The target was a ParA family protein from Bacillaceae.

Target sequence: MAKTITFGIQKGGSSKTTTSGIISYLLARDGYKVLAVDMDSQGNLTDLLTQKDLTFFEGKTILDAFKEDDAKKYIYNVSENLDLLPADDFLATLAKFIYREYERKQKMDGNFLLRETLKQVKNEYDFIIVDTPPSLAEPMINAICASDEVVVLCESSKWAFTAIERFLETAIHAQMNYNPDL

Starting minibinder: SLRIYFVFPKANFLDAIKDEDVDEDGNIRIEFNDGAVRDLTYDSAYEDDGVPVEKYTSSDLSGNPNAVIHFFYSADDDGDPDNDLVIIEISR

Structure prediction before any mutation:
Amino acid sequence: MAKTITFGIQKGGSSKTTTSGIISYLLARDGYKVLAVDMDSQGNLTDLLTQKDLTFFEGKTILDAFKEDDAKKYIYNVSENLDLLPADDFLATLAKFIYREYERKQKMDGNFLLRETLKQVKNEYDFIIVDTPPSLAEPMINAICASDEVVVLCESSKWAFTAIERFLETAIHAQMNYNPDL
Amino acid sequence: SLRIYFVFPKANFLDAIKDEDVDEDGNIRIEFNDGAVRDLTYDSAYEDDGVPVEKYTSSDLSGNPNAVIHFFYSADDDGDPDNDLVIIEISR
Repeated sequence: MAKTITFGIQKGGSSKTTTSGIISYLLARDGYKVLAVDMDSQGNLTDLLTQKDLTFFEGKTILDAFKEDDAKKYIYNVSENLDLLPADDFLATLAKFIYREYERKQKMDGNFLLRETLKQVKNEYDFIIVDTPPSLAEPMINAICASDEVVVLCESSKWAFTAIERFLETAIHAQMNYNPDL
Repeated sequence: SLRIYFVFPKANFLDAIKDEDVDEDGNIRIEFNDGAVRDLTYDSAYEDDGVPVEKYTSSDLSGNPNAVIHFFYSADDDGDPDNDLVIIEISR
């Protein structure tokens, strides 16, 4: 079973994606089976790892894996030992899918969409590395709930200690609403 | 269970500190620029792969009694000024 690690950032910046991509690359080069997961609609991890045009992944992203409930179909092979669940700008509609389809029609807990999707493939990897946007919205909450470890990069010298406490409250709240029968 | 790590360049962590006081036992009371006050209880010092580490604990982080604050001090002899980190490890 893969160890799932999310990289996040308190403020906007590029180092989380660079860190996620470099860690994924180095682990794969060392022989570990790695799945990189891009949970940011900007698609910066996807661009970093693949160097493909914006439209290459249209209809073939993590959002499509969620909608079809099929992670394996949408995994893209980057290199030996390195696979990717890619993102594009359509991931900005994730909240609409979660609330209108996944929760309302399918009666599933929206905080655990990513975790349930990744369960389909976790036995094929040593590491799953999740890259997230800087906000505490559905992509980040899903990443937290799917992860064994969350690493928040605090690059700004203007950080506030109370922001750490707010992040913790969000993470705890998401876990307290977990339904183990899912 | 979930483990959360907040990783700071040491310089950035120190810049958020308004005032600090170290007692006779090495415990630290920190006032941050945002007004938060935290007490760090000295736990231990050790080496991790040649890197000196000082470990402190605090129960003040969002009421979490298992908050562990790690200070990593890098040796200066290779001239890299930003290798030092502060890591706040939180688990439940």

All structures and binding effects here are computed estimates that experiments would have to confirm.

## Mutant 1

Swapped into the starting design, our first template, p.Asn12Tyr + p.Phe13Asp severely impaired predicted binding. In the binder's first helix, Asn12 had hydrogen-bonded to the target's loop at Glu155 and Trp159, while Phe13 lay against that tryptophan. The mutant could not be placed reliably, perhaps because it exchanged a compact polar residue for a ring, and a ring for a charge.

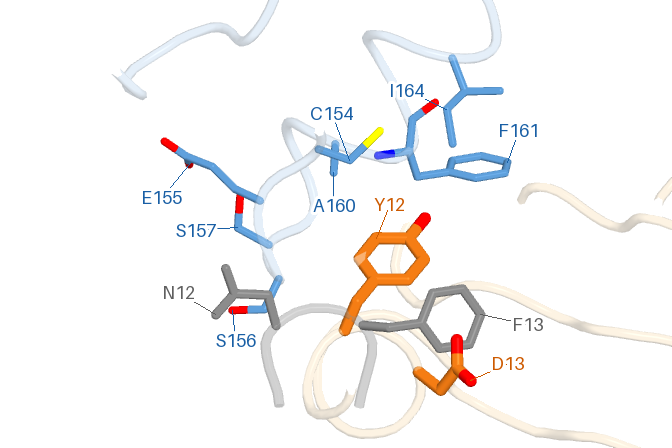
p.Asn12Tyr + p.Phe13Asp near target Glu155, Ser156 and Ser157, with old side chains gray, new ones orange and target residues blue. Only one of the repeated predictions is pictured each time, with dashes for its possible hydrogen bonds; the text goes by what most predictions agree on, which may be fewer bonds.

## Mutant 2

As I read the prediction, p.Phe6Tyr + p.Asp15Ser was a non-event for binding, so the template stayed. On the binder's first strand, Tyr6 kept the phenylalanine's contacts with target Val152, Cys154, Ile164 and Phe167, though not Leu168. Binder Ser15 hydrogen-bonded to the backbone of target Ser157, which the aspartate had simply rested against. The hydrophobic patch apparently tolerated a similar ring.

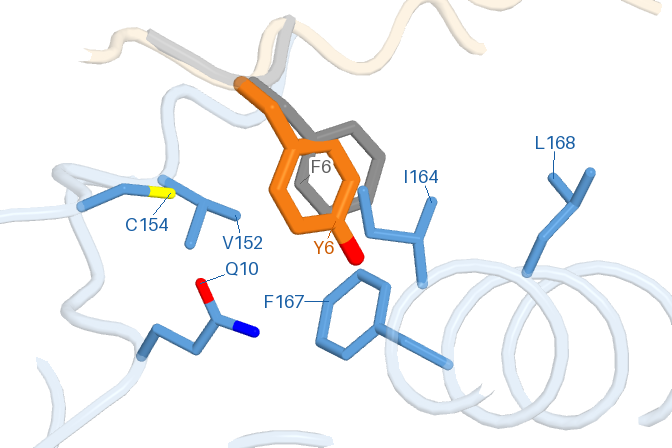
p.Phe6Tyr among target Val152, Cys154, Ile164, Phe167 and Leu168.

## Mutant 3

The p.Ala36Glu + p.Ser62Asn mutant came out as a probable poorer binder. Ala36, on the binder's fourth strand, had sat against target Phe161, and loop residue Ser62 had grazed target Glu165. Neither replacement kept a steady contact, and the binder's first helix let go of target Trp159. A carboxylate may have been unwelcome beside the phenyl ring.

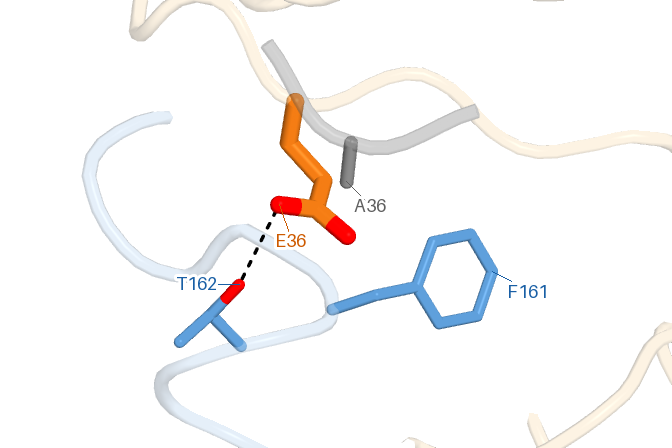
p.Ala36Glu beside target Phe161 and Thr162.

## Mutant 4

What p.Phe6Met + p.Phe32Ile did to predicted binding was reduce it drastically. Binder Phe6 had covered the hydrophobic patch, and Phe32, on the third strand, had met target Trp159 and Phe161. No dependable complex emerged. Both replacements were nonpolar, so I suspect shape mattered, although I could not tell at which site.

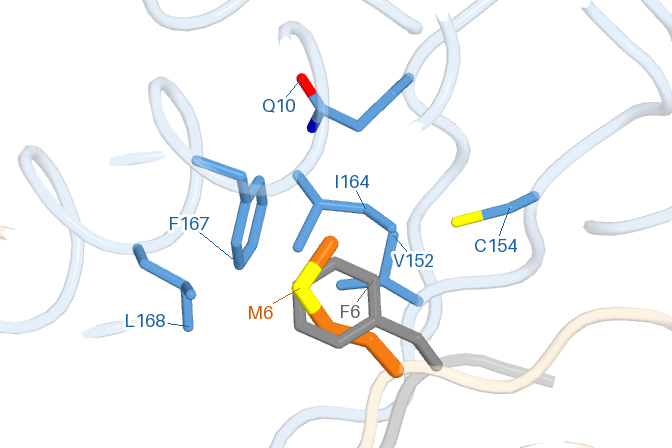
p.Phe6Met with target Val152, Cys154, Ile164, Phe167 and Leu168.

## Mutant 5

Relative to the template, p.Phe6His + p.Arg38Asp made a far poorer binder in the model, with no trustworthy placement. Histidine offered the hydrophobic patch a smaller, more polar ring. On the binder's fourth strand, Arg38 had touched target Phe161 and formed a salt bridge with Glu165, which an aspartate might instead repel.

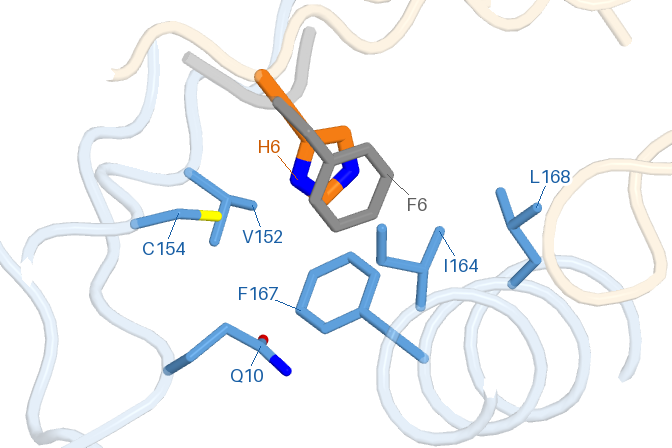
p.Phe6His, laid onto the earlier design's pose, near target Val152, Ile164 and Phe167.

## Mutant 6

Introducing p.Leu2Met + p.Asp34Phe sharply impaired computed binding. Leu2, early in the binder's first strand, had leaned on target Gln175. Binder loop residue Asp34 had hydrogen-bonded to the backbone of target Phe161 and Thr162, which a phenylalanine side chain cannot do. That was a plausible cause, but the mutant's position was too uncertain to check.

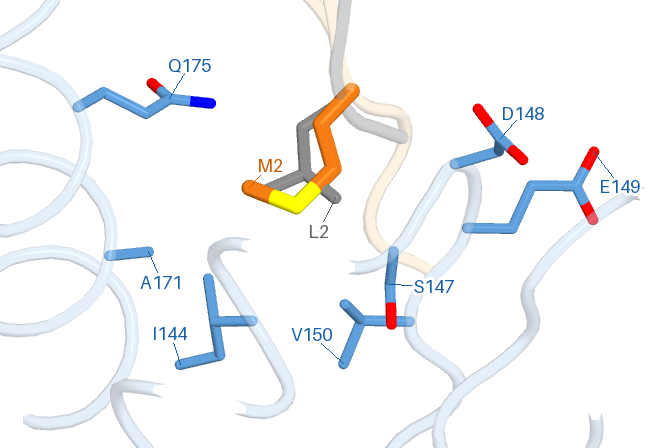
p.Leu2Met near target Glu149, Ala171 and Gln175.

## Mutant 7

To my eye, p.Leu2Val + p.Asp34Asn was a predicted loss for binding. Binder Val2 contacted target Glu149 in place of Gln175, and binder Asn34 only brushed target Phe161 and Thr162. The first helix also lost contacts with target Trp159. Aspartate's charge may have suited those backbone amides better than a neutral group did.

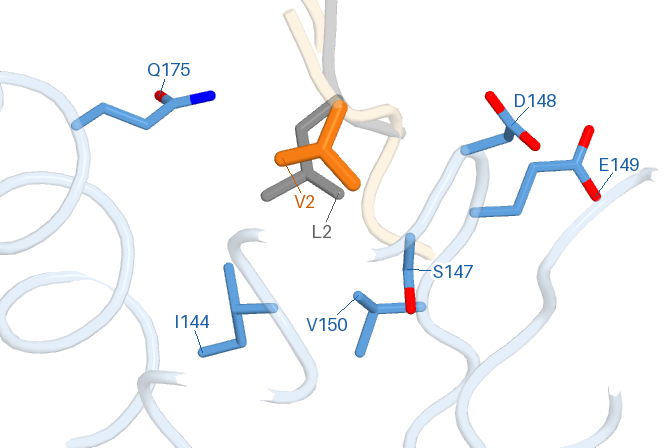
p.Leu2Val near target Glu149 and Gln175.

## Mutant 8

The verdict on p.Val7Leu + p.Ser62Asn was probably a much worse binder. Binder Leu7 preserved the valine's backbone hydrogen bonds to target Val152 and Cys154 and reached Leu153, while binder Asn62 again made no lasting contact. The binder shifted, and its Asn12 lost the hydrogen bonds to target Glu155 and Trp159. The longer side chain may have disturbed the fit.

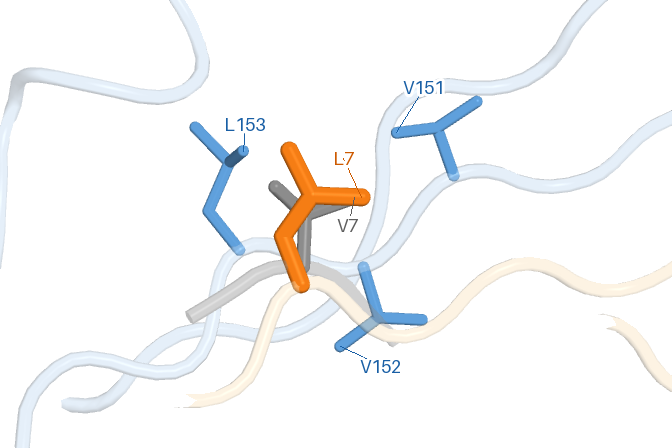
p.Val7Leu alongside target Val151, Val152 and Leu153.

## Mutant 9

The effect of p.Phe71Tyr + p.Arg92Leu was to improve predicted binding, and this mutant became the template. Position 71, on the binder's sixth strand, had no steady target contact with either ring. At the binder's C-terminus, Leu92 met target Ile172 just as arginine had. Leucine seemed the more natural partner for isoleucine, but the contacts did not settle which replacement helped.

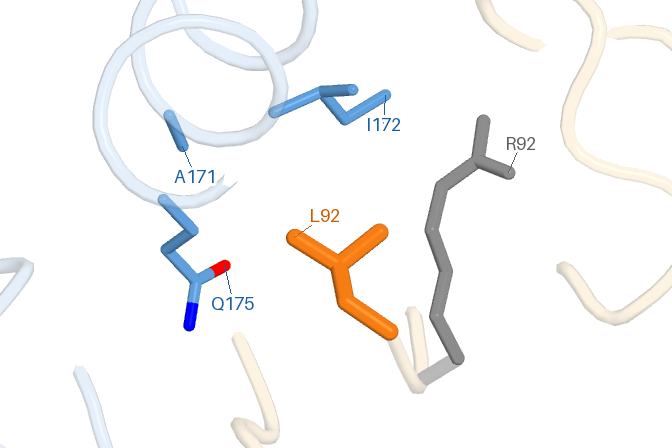
p.Arg92Leu beside target Ala171, Ile172 and Gln175.

## Mutant 10

Compared with that template, p.Tyr5Phe + p.Arg38Gln gave a better predicted binder and was carried forward. On the first strand, binder Phe5 retained the tyrosine's contacts with target Glu149 and Val151 and its backbone bonds to Val150 and Val152. Binder Gln38 stayed against target Phe161 without the salt bridge to Glu165. That bridge was apparently dispensable, but the contacts left the gain unexplained.

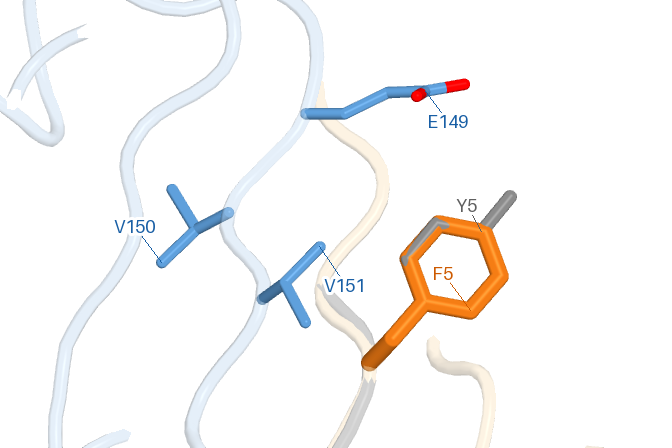
p.Tyr5Phe next to target Glu149, Val150 and Val151.

## Mutant 11

Placed in the template, p.Phe5Pro + p.Ala36Glu badly impaired modelled binding, leaving no credible complex. Proline lacks an amide hydrogen and fits poorly in a sheet, so it probably broke the pairing of binder residue 5 with target Val150 and Val152. Binder Glu36, replacing the alanine beside target Phe161, may have added to the damage.

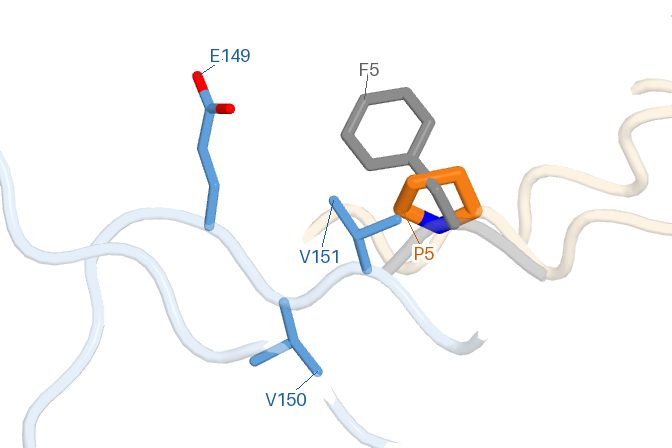
p.Phe5Pro by target Glu149, Val150 and Val151.

## Mutant 12

The way I saw it, p.Phe13Val + p.Tyr71Gln was a loss for predicted binding. Binder Phe13 had lain against target Trp159, whereas valine merely skimmed Ser157, and binder Phe8, Asn12 and Ala16 also lost contacts with the tryptophan. Binder Gln71 gave up the tyrosine's faint contact with target Phe161. Valine was perhaps too small to support this aromatic cluster.

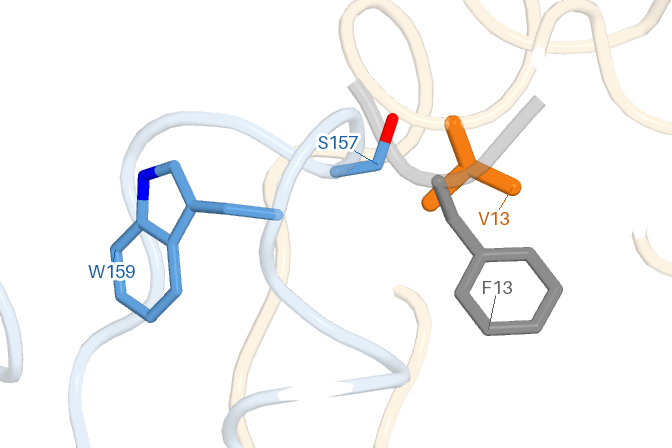
p.Phe13Val near target Ser157 and Trp159.

## Mutant 13

The p.Phe32Arg + p.Asp60Ser mutant registered as a probable better binder and took over as template. Binder Arg32 gave up target Trp159, kept Phe161 and added a salt bridge to Glu165; binder loop position 60 made no steady contact before or after. Binder Phe6 gained target Leu168, and binder Phe8 moved from target Trp159 to Ala160. Arginine plausibly suited a ring and an acid lying close together, although removing the negative charge at 60 could also have helped.

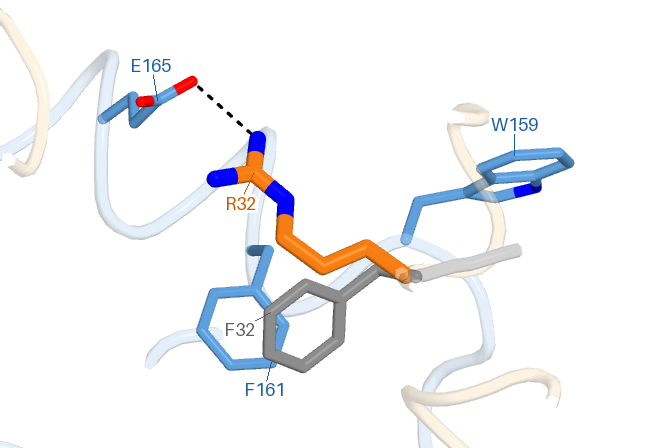
p.Phe32Arg with target Trp159, Phe161 and Glu165.

## Mutant 14

What p.Tyr42Phe + p.Leu61Met did to computed binding was essentially nothing, and the template stood. Binder position 42, on the fourth strand, engaged the target in neither form. Binder loop residue Leu61 had rested on target Phe161 and Glu165; methionine touched these, Ile164 and Leu168 only lightly. A new hydrogen bond from binder Ser62 to target Glu165 may have compensated.

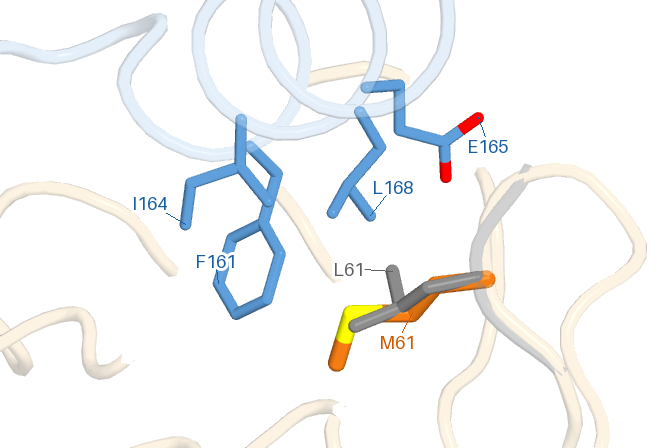
p.Leu61Met among target Phe161, Ile164, Glu165 and Leu168.

## Mutant 15

Against the template, p.Asn12Lys + p.Leu92Gln made a poorer predicted binder. Binder Asn12 had by now been hydrogen-bonding to the backbone of target Cys154, whereas lysine hardly reached Glu155, despite their opposite charges. Binder Gln92 replaced leucine's packing against target Ala171 and Ile172 with glancing contacts at Ile172 and Gln175. Either loss could have accounted for the result.

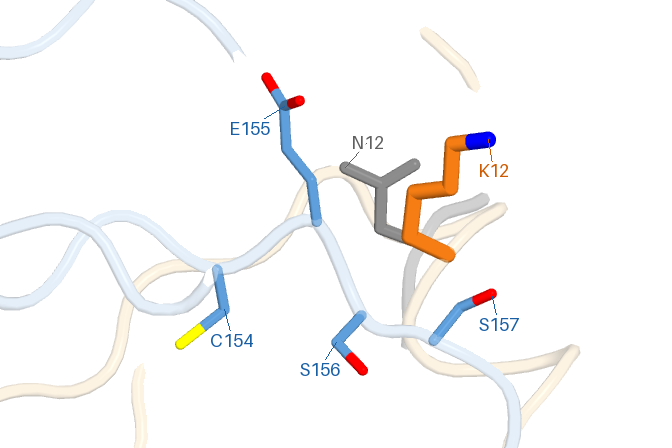
p.Asn12Lys near target Cys154, Glu155, Ser156 and Ser157.

## Mutant 16

Swapping in p.Val7Ile + p.Ala16Leu weakened predicted binding. Binder Ile7 kept the strand pairing and added target Val151 and Leu153, while helical Leu16 spread from target Phe161 to Trp159 and Ala160. However, hydrogen bonds from binder Asp15 to target Ser156 and binder Asn33 to target Lys158 disappeared. I suspect the extra bulk displaced these polar contacts.

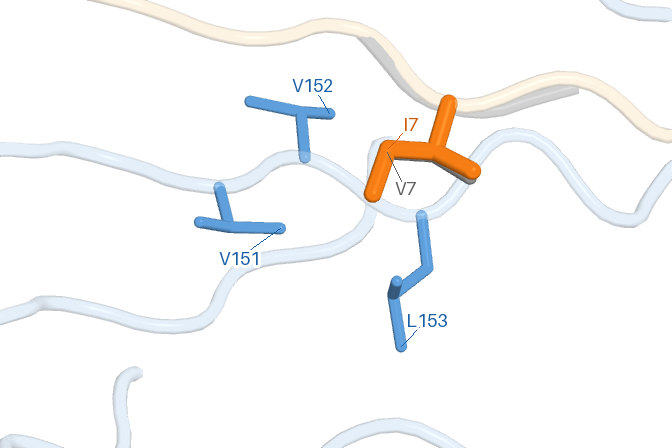
p.Val7Ile alongside target Val151, Val152 and Leu153.

## Mutant 17

I read p.Leu2Phe + p.Asp34Glu as a heavy predicted loss. Binder Phe2 traded target Glu149 and Gln175 for Ile144, Asp148, Val150 and Ala171, while binder Ile4 and Phe6 lost target Val150 and Leu168, respectively. Binder Glu34 kept neither the aspartate's hydrogen bond to target Thr162 nor its contact with Trp159. The ring may have pried at the strand, or the longer acid may have overshot its partner.

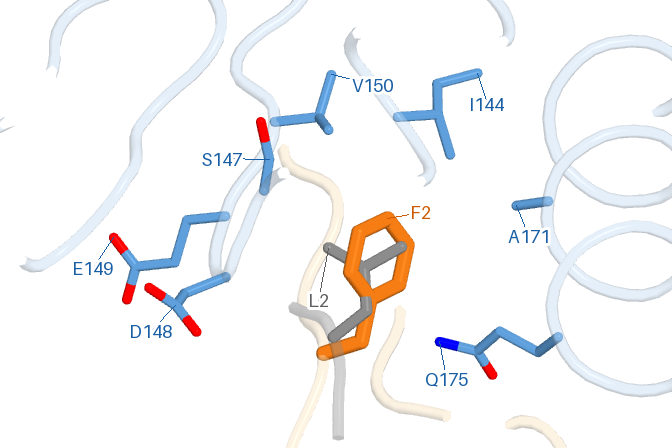
p.Leu2Phe among target Ile144, Ser147, Asp148, Val150 and Ala171.

## Mutant 18

The p.Asn12Glu + p.Arg32Phe mutant was judged a likely worse binder. Binder Glu12 hydrogen-bonded to target Ser157 and Trp159 instead of Cys154. Restoring binder Phe32 brought back the aromatic cluster around target Trp159, but removed the salt bridge to Glu165, and binder Phe6 lost target Leu168. This supported a role for Arg32 without isolating it.

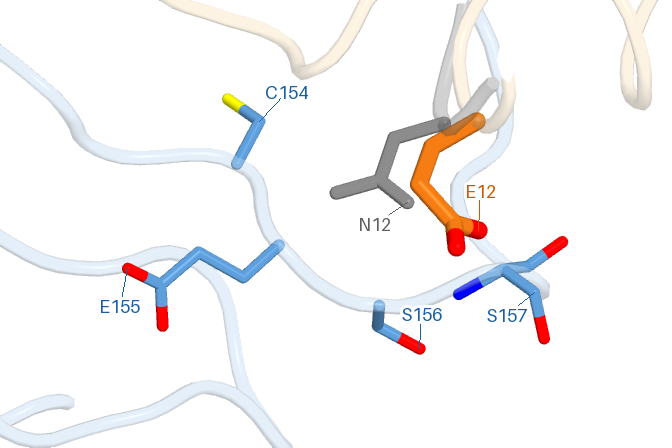
p.Asn12Glu near target Cys154, Glu155, Ser156 and Ser157.

## What the target wanted

The best design was mutant 13, carrying p.Tyr5Phe + p.Phe32Arg + p.Arg38Gln + p.Asp60Ser + p.Phe71Tyr + p.Arg92Leu. It was predicted to bind far better than the start, with a confidently modelled interface.

Final sequence: SLRIFFVFPKANFLDAIKDEDVDEDGNIRIERNDGAVQDLTYDSAYEDDGVPVEKYTSSSLSGNPNAVIHYFYSADDDGDPDNDLVIIEISL

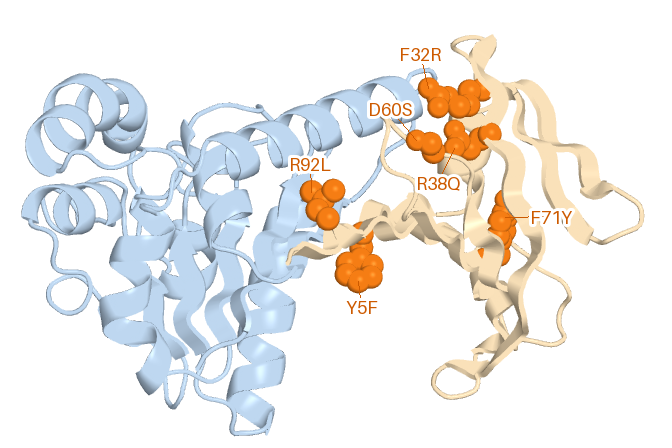
The final complex, with the target pale blue, the binder pale orange and side chains that differ from the start as orange spheres.

Because replacements came in pairs, individual preferences remained inferences. The predictions favored a binder strand whose residues 3, 5 and 7 paired through their backbones with target Asp148, Val150, Val152 and Cys154. Binder Ile4, Phe8 and a phenylalanine or tyrosine at 6 covered the adjoining hydrophobic surface, and Ile90 and Leu92 extended that cover to target Leu168, Ala171 and Ile172.

Around target Phe161, the models favored binder Phe13, a small Ala16 and nonpolar Leu61, with Arg32 also reaching target Glu165. Along target residues 154 to 162, they favored short hydrogen-bonding side chains, notably binder Asn12 and Asp34.

They argued against proline in the pairing strand, extra bulk at binder positions 7 and 16, acids at 36 and 38, and giving up the aromatic rings at 6 and 13. Mutants that altered Leu2 and Asp34 together always fared worse, and added hydrophobic contact did not improve predicted binding when the surrounding hydrogen bonds were lost.